An isoleucine on a helix of the flavin reductase from Micromonosporaceae lies where both chains of an antibody Fv meet this target. Every structure and outcome here comes from computer prediction, with nothing measured in an assay.

The target sequence is: MIGPQERWYRHMRRLAQRRYPTGRHLPAYSYSCQTCRDPWPCAPARLALLIGFRGDRVGLMMYLAVHLTRALRAMPDTHPALIAGQILYWVPRRRQ

The starting Fv is: VH: QVQLVQSGAEVKKPGASVKVSCKASGYTFTVSQIHWVRQAPGQGLEWMGYISAFSGFTKYHQNFKDRVTMTRDTSISTAYMELSRLRSDDTAVYYCARADIMAGTDLFMDYWGQGTTVTVSS VL: DIVMSQSPSSLSASVGDRVTITCKSSQSIYYSDIGKDALAWYQQKPGKSPKLLIYWASTRASGVPDRFSGSGSGTDFTLTISSLQPEDFATYYCQQAADGNTFGQGTKLEIK

Co-folded model of the target and the binder:
Amino acid sequence: MIGPQERWYRHMRRLAQRRYPTGRHLPAYSYSCQTCRDPWPCAPARLALLIGFRGDRVGLMMYLAVHLTRALRAMPDTHPALIAGQILYWVPRRRQ
Amino acid sequence: QVQLVQSGAEVKKPGASVKVSCKASGYTFTVSQIHWVRQAPGQGLEWMGYISAFSGFTKYHQNFKDRVTMTRDTSISTAYMELSRLRSDDTAVYYCARADIMAGTDLFMDYWGQGTTVTVSS
Amino acid sequence: DIVMSQSPSSLSASVGDRVTITCKSSQSIYYSDIGKDALAWYQQKPGKSPKLLIYWASTRASGVPDRFSGSGSGTDFTLTISSLQPEDFATYYCQQAADGNTFGQGTKLEIK
Repeated sequence: MIGPQERWYRHMRRLAQRRYPTGRHLPAYSYSCQTCRDPWPCAPARLALLIGFRGDRVGLMMYLAVHLTRALRAMPDTHPALIAGQILYWVPRRRQ
Repeated sequence: QVQLVQSGAEVKKPGASVKVSCKASGYTFTVSQIHWVRQAPGQGLEWMGYISAFSGFTKYHQNFKDRVTMTRDTSISTAYMELSRLRSDDTAVYYCARADIMAGTDLFMDYWGQGTTVTVSS
Repeated sequence: DIVMSQSPSSLSASVGDRVTITCKSSQSIYYSDIGKDALAWYQQKPGKSPKLLIYWASTRASGVPDRFSGSGSGTDFTLTISSLQPEDFATYYCQQAADGNTFGQGTKLEIK
């Protein structure tokens, strides 16, 4: 069952797992991720939020709005539109 | 220290309803889901659904969606599960469990209540 | 629903044995964006609440001994106990969190 194509897929998965360390993907004060240092919400955090709030888009938007308020205070020198893009506007409009 | 404390054992007749409470402490209740899982005597774990403590959004397993209601009261950090039109095969231990979306365990049930035994008999 | 099938449904083993329990999902629970599977393993001892052992397929929960390990991807997952201890007598459940939640039917581990 393990052929060249399967070995390539296993390699790519190991690389992806190395990029996103296991742990809490919570925002630091700067709104970078405490664990992987990407802008928060990082990819693991976005996935956890989408799964955790599945079917509850309003709840997700309200949760992120709380973080938007905190991020605006934490990044006074960053244009508010960029902060809103990072915190809020990554959320997909619709999924089927 | 995260803790989930459930209400006490219940004995019910068929056709009645039961409401089990789950009081959370030791963490920020509103950033979590509270899941309800039951276990009939000698059987495995059966997921019933969850409630978002933040929004009150619920998702129920298809087997329960016409008989279960999950609610929460954020002012006392408490979740509730009510199961109506009880049958003898609803006899089980009912657990609440936390999934803190942003904890290190992400979407998984990392802390469980002690369980509430519900017995349905004529 | 995503169906989770465990095997074996029960097994007996001796202290010190290497034990392997498998879990298969009816569809992939792998998320390529982050390279992780939405799978957990739980231990339940008689008369007790379940305890989280492994999450994201391979990450040990806090306080779980390193003899417990999880592996697998996509649809096929394995819980391994590398050197069985007397306190490992329990029932083990896998659980998916990709679409709702479903548990496997459980694997009862008995110590010979």

Binder residues are marked HC for the heavy chain or LC for the light chain, and unmarked residues belong to the target. Numbering runs sequentially along each chain. Each variant is made from, and compared with, the running best, initially the starting Fv.

What does HC Phe57Arg do in CDR-H2? The modelled interaction gets weaker. The original ring rests against Gly55 and Asp56 in a target loop. Arginine might seem a natural partner for that aspartate, but the variant cannot be placed reliably, so there is no evidence of a salt bridge.

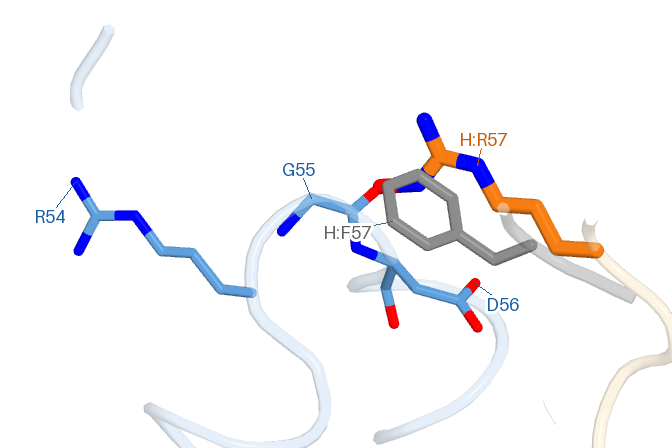
HC Phe57Arg is shown with the old side chain in gray, the new one in orange, and target Arg54, Gly55 and Asp56 in blue. Each close-up shows one of several predicted models, with close polar atoms joined by dashes; the text follows the consensus of the predictions, so the two can differ.

How does HC Phe57Gly fare? It makes the modelled interaction much weaker. The binding geometry is uncertain, but glycine leaves no side chain to cover Gly55 and Asp56, and it may also loosen CDR-H2.

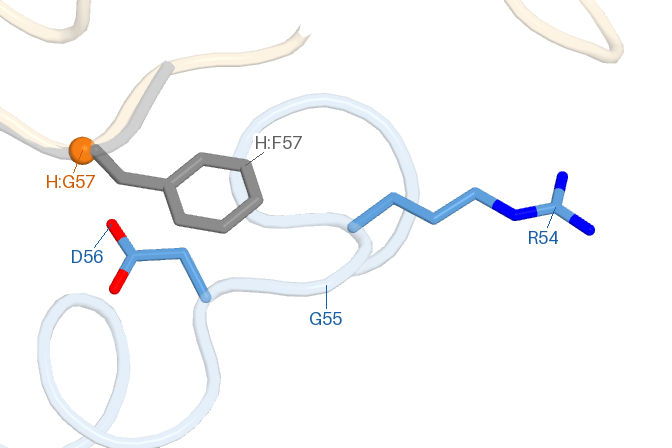
HC Phe57Gly is overlaid on the earlier pose beside target Arg54, Gly55 and Asp56.

What happens when HC Ile101Val in CDR-H3 joins LC Thr59Asn in CDR-L2? The modelled interaction weakens sharply, leaving no dependable pose. HC Ile101 fits against Ala48, Gly52 and Phe53, whereas LC Thr59 has no consistent target contact. Valine's shorter reach is a plausible cause, although the edits are not tested separately.

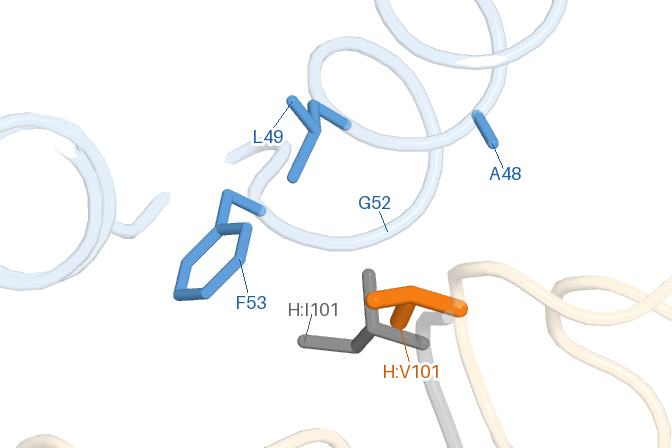
HC Ile101Val appears with target Ala48, Leu49, Gly52 and Phe53.

What follows from HC Leu107Asn in CDR-H3? The result is a far weaker modelled interaction. Leucine makes a hydrophobic contact with Ile51. Asparagine's placement is unresolved, but its polar amide is probably a poor partner for that hydrocarbon surface.

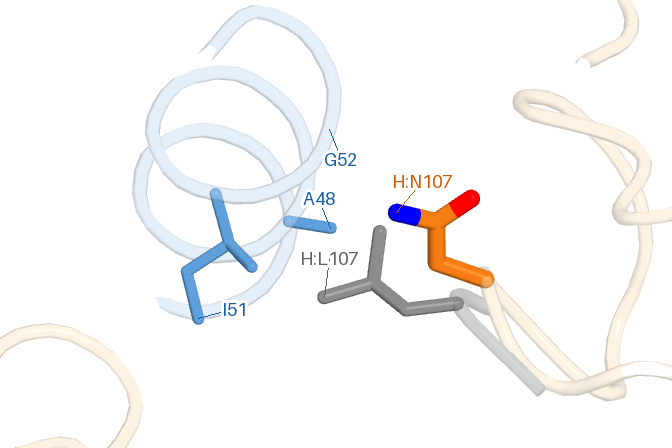
HC Leu107Asn is superimposed on the earlier pose near target Ala48, Ile51 and Gly52.

How does HC Phe57Asn compare with the running best? Its modelled interaction is much weaker. An amide could in principle hydrogen bond to Asp56, but no trustworthy pose emerges. The phenyl ring's broad face seems to suit the Gly55 and Asp56 loop better.

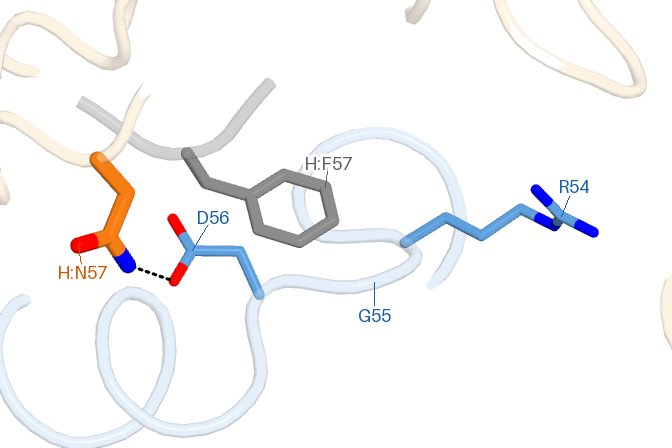
HC Phe57Asn is drawn beside target Arg54, Gly55 and Asp56.

What comes of pairing HC Ser52Phe in CDR-H2 with LC Thr59His? Together they weaken the modelled interaction. The serine only grazes Asp56, and the threonine has no steady partner on the target. Phenylalanine might crowd the interface, but with paired edits and an uncertain structure, the cause remains open.

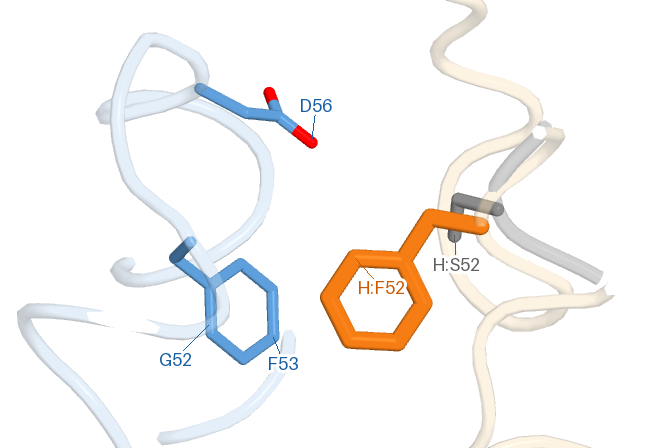
HC Ser52Phe is shown with target Gly52, Phe53 and Asp56.

What is the effect of LC Tyr31Lys in CDR-L1? The modelled interaction becomes far weaker. Tyrosine lays its ring against Ile51. The new contacts cannot be assigned, but a flexible, charged lysine probably covers that nonpolar side chain poorly.

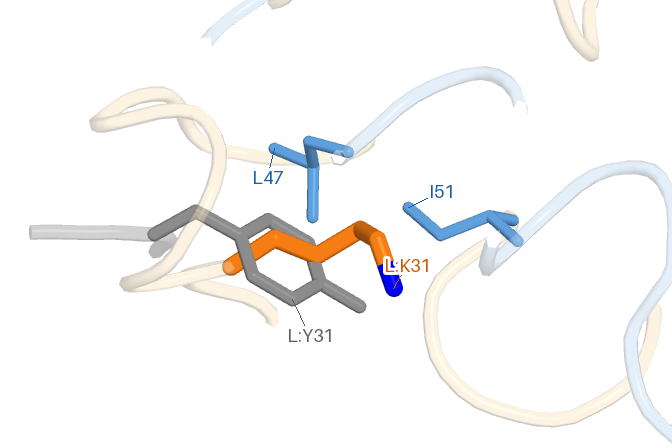
LC Tyr31Lys is overlaid on the earlier pose with target Leu47 and Ile51.

How does HC Phe57Trp turn out? It greatly weakens the modelled interaction, and its pose is unreliable. Tryptophan is aromatic, but may be too large for the spot against Gly55 and Asp56. Since arginine, glycine and asparagine also lose here, the position appears to favor phenylalanine's particular size and shape.

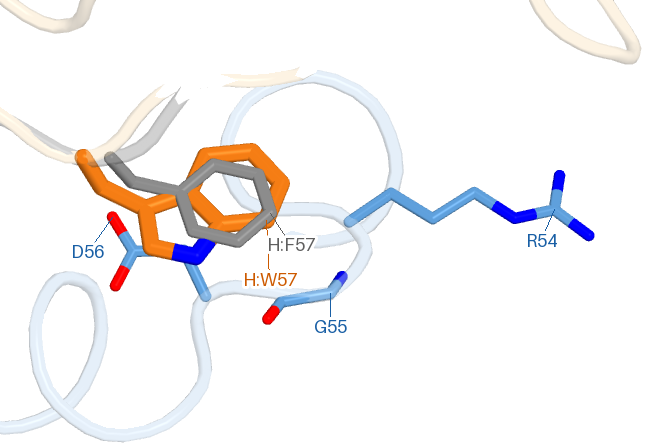
HC Phe57Trp is superimposed on the earlier pose beside target Arg54, Gly55 and Asp56.

What does HC Ser52His do? The modelled interaction gets stronger, and this variant becomes the running best. In place of serine's glancing contact with Asp56, histidine settles against Phe53, suggesting that it fills useful space. Elsewhere, LC Ile34 gains a backbone hydrogen bond with Gln17.

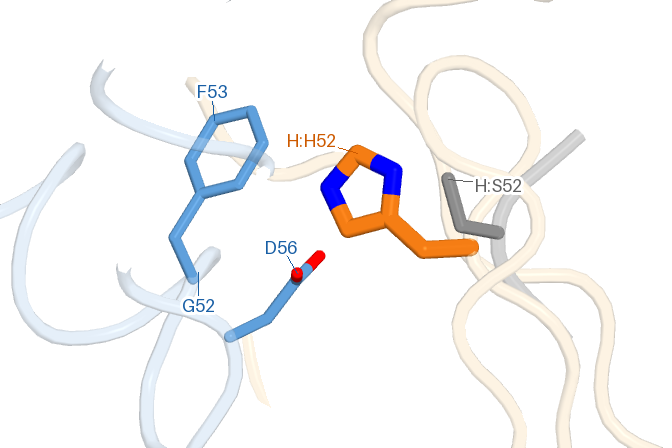
HC Ser52His appears beside target Gly52, Phe53 and Asp56.

What happens with HC Met102Ile in CDR-H3 plus LC Ile34Met in CDR-L1? A much weaker modelled interaction results. HC Met102 reaches Leu26, Ala45 and Leu49, while LC Ile34 lies against Leu47 and Ile51 and has its bond with Gln17. Both edits keep hydrophobic character but change branching, so shape probably matters. The new arrangement is uncertain, and either edit or both could be responsible.

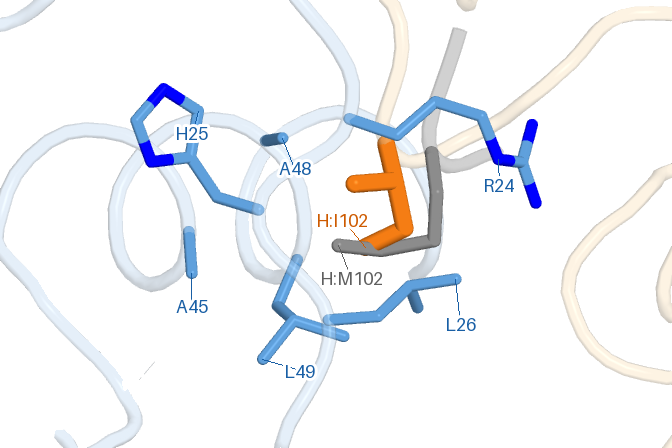
HC Met102Ile is drawn among target residues including Leu26, Ala45 and Leu49.

How does HC Ala103Asp fare in CDR-H3? The modelled interaction weakens. Alanine scarcely reaches Arg24, whereas aspartate presses against it and forms a salt bridge. However, LC Ile34 loses its Leu47 contact and switches its backbone hydrogen bond from Gln17 to Arg13. That shift, or the cost of stripping water from the charges, may outweigh the new pairing.

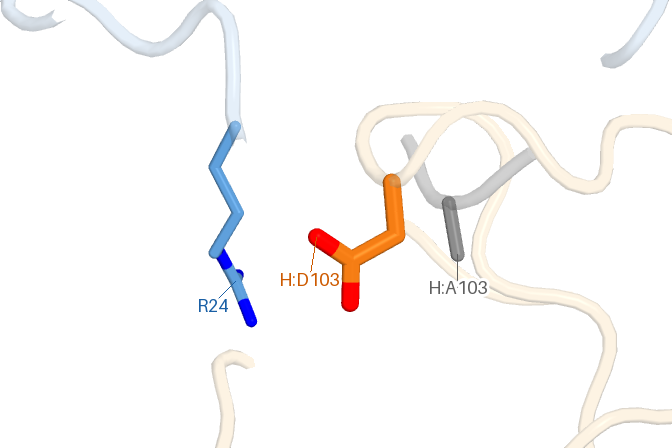
HC Ala103Asp is shown next to target Arg24.

What follows from LC Asp33Phe in CDR-L1? It leaves the modelled interaction weaker. The aspartate sits near the similarly charged Glu6, and phenylalanine removes that repulsion while meeting Tyr9, Leu47 and Ile51. These changes look favorable, so the contacts do not explain the result.

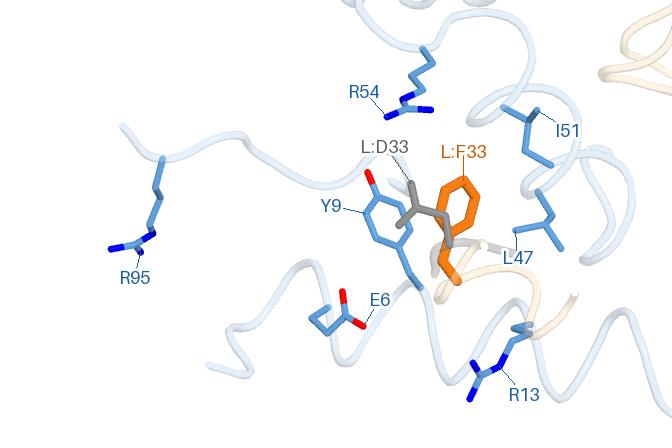
LC Asp33Phe appears with target residues including Glu6, Tyr9, Leu47 and Ile51.

What is the effect of HC Asp106Leu in CDR-H3? It strengthens the modelled interaction and joins HC His52 in the running best. Aspartate lies against Ile51 alone, while leucine spans Tyr20, Ala48 and Ile51, a largely nonpolar patch that presumably prefers hydrocarbon to a carboxylate. CDR-L1 also adjusts: backbone hydrogen bonding with Gln17 passes from LC Ile34 to LC Ser32 and LC Asp33, and the latter gains a salt bridge with Arg13.

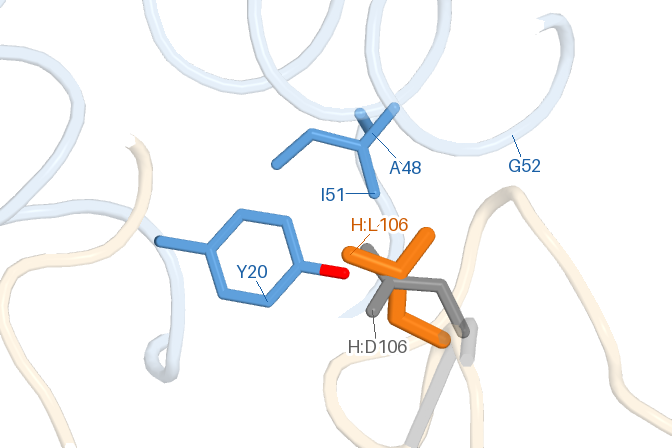
HC Asp106Leu is drawn with target Tyr20, Ala48, Ile51 and Gly52.

How does LC Ile34Glu compare? The modelled interaction gets weaker. Isoleucine nestles against Tyr20, Leu47 and Ile51, but glutamate only brushes Arg13, Leu47 and Ile51. Although LC Asp33 picks up Tyr9, its Arg13 salt bridge disappears, as do the loop's backbone bonds with Gln17. Charge on this nonpolar patch seems to unsettle the neighbors too.

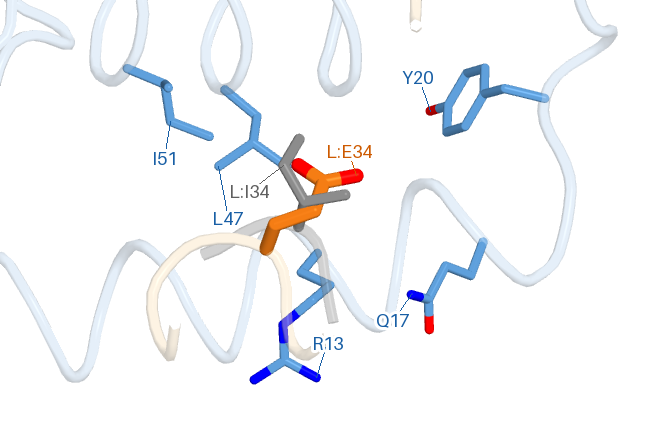
LC Ile34Glu is shown with target Arg13, Gln17, Tyr20, Leu47 and Ile51.

What comes of combining HC His52Asn with HC Gly104Ser in CDR-H3? The modelled interaction grows stronger, and both edits enter the running best. Asparagine keeps histidine's contact with Phe53. Where glycine only skims Tyr20, serine makes a backbone hydrogen bond with it and rests against Pro21, though LC Tyr31 loses its packing against Arg54. Better anchoring of CDR-H3 may explain the gain, but neither edit can be credited alone.

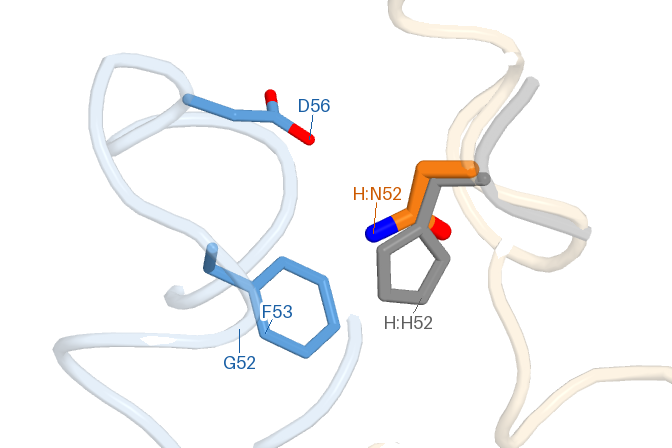
HC His52Asn appears with target Gly52, Phe53 and Asp56.

What does HC Leu106Tyr do? It yields a weaker modelled interaction. Tyrosine retains Ala48 and Ile51 but loses Tyr20. Also lost are the contacts of HC Val31 with Tyr63 and HC Ser104 with Pro21, along with the backbone bond between LC Ser32 and Gln17. The larger ring probably fits less well than leucine and shifts the surrounding loops.

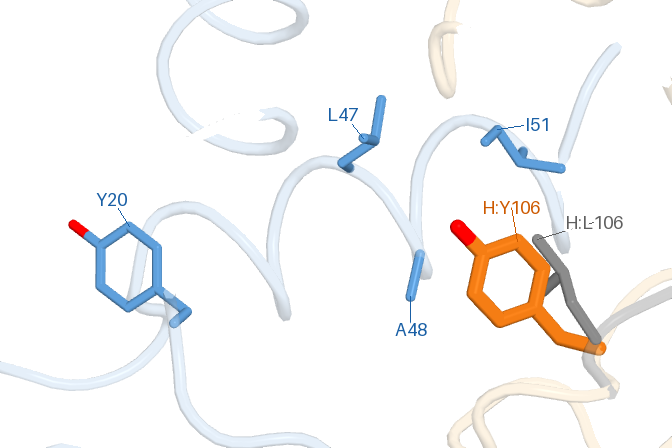
HC Leu106Tyr is drawn beside target Tyr20, Leu47, Ala48 and Ile51.

How do HC Asn52His and HC Ala103Asp fare together? The modelled interaction comes out weaker. Histidine preserves the Phe53 contact, and aspartate keeps alanine's backbone hydrogen bond with Tyr20 while adding contact with Arg24. These contacts offer no clear cause. The earlier loss with HC Ala103Asp alone makes it a suspect, but the histidine may contribute.

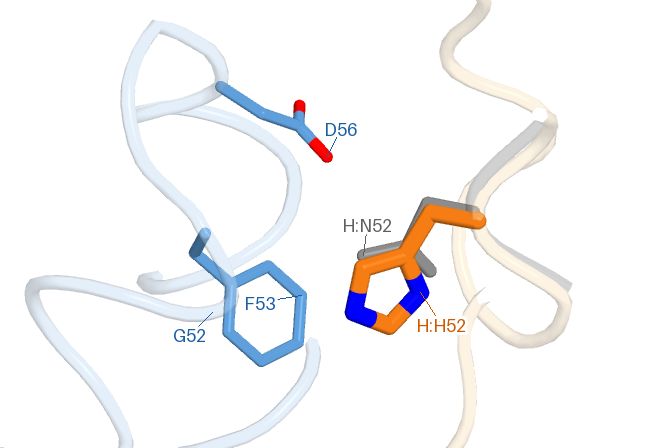
HC Asn52His is shown near target Gly52, Phe53 and Asp56.

The best design overall carries HC Ser52Asn, HC Gly104Ser and HC Asp106Leu, and its modelled interaction is far stronger than the starting Fv's, with a confidently predicted interface.

Its sequence is: VH: QVQLVQSGAEVKKPGASVKVSCKASGYTFTVSQIHWVRQAPGQGLEWMGYINAFSGFTKYHQNFKDRVTMTRDTSISTAYMELSRLRSDDTAVYYCARADIMASTLLFMDYWGQGTTVTVSS VL: DIVMSQSPSSLSASVGDRVTITCKSSQSIYYSDIGKDALAWYQQKPGKSPKLLIYWASTRASGVPDRFSGSGSGTDFTLTISSLQPEDFATYYCQQAADGNTFGQGTKLEIK

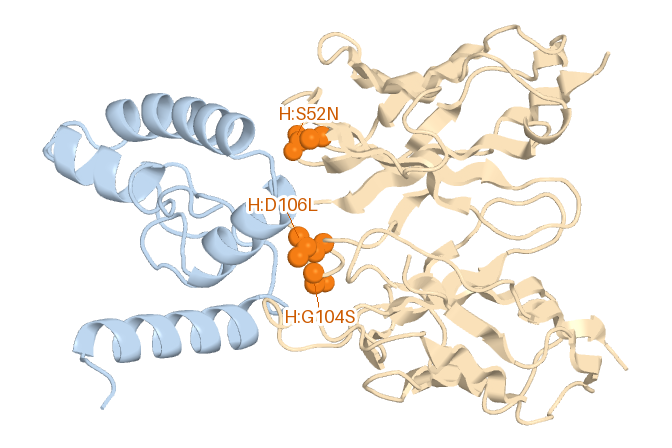
The whole final complex shows the target in pale blue and the binder in pale orange, with side chains that differ from the start as orange spheres.

The predictions favor a binder that surrounds target Ile51 and its nonpolar neighbors with aliphatic side chains at HC 106, HC 107 and LC 34, plus the ring of LC Tyr31. In CDR-H2, they favor HC Phe57 over Gly55 and Asp56, and a medium-sized polar residue at HC 52 that reaches Phe53. The best design also retains hydrophobic HC Ile101 and HC Met102, with small HC Ala103 and HC Ser104 making backbone bonds to Tyr20, though much of that evidence comes from paired edits. HC Phe54 covers Phe53, Met62, Tyr63 and Val66, but is never varied.

The predictions discourage replacing HC Phe57, swapping the hydrophobic side chains around Ile51 for polar or charged ones, and putting a bulky ring at HC 106 or LC 33. They also disfavor aspartate at HC 103, even when it forms a salt bridge with Arg24.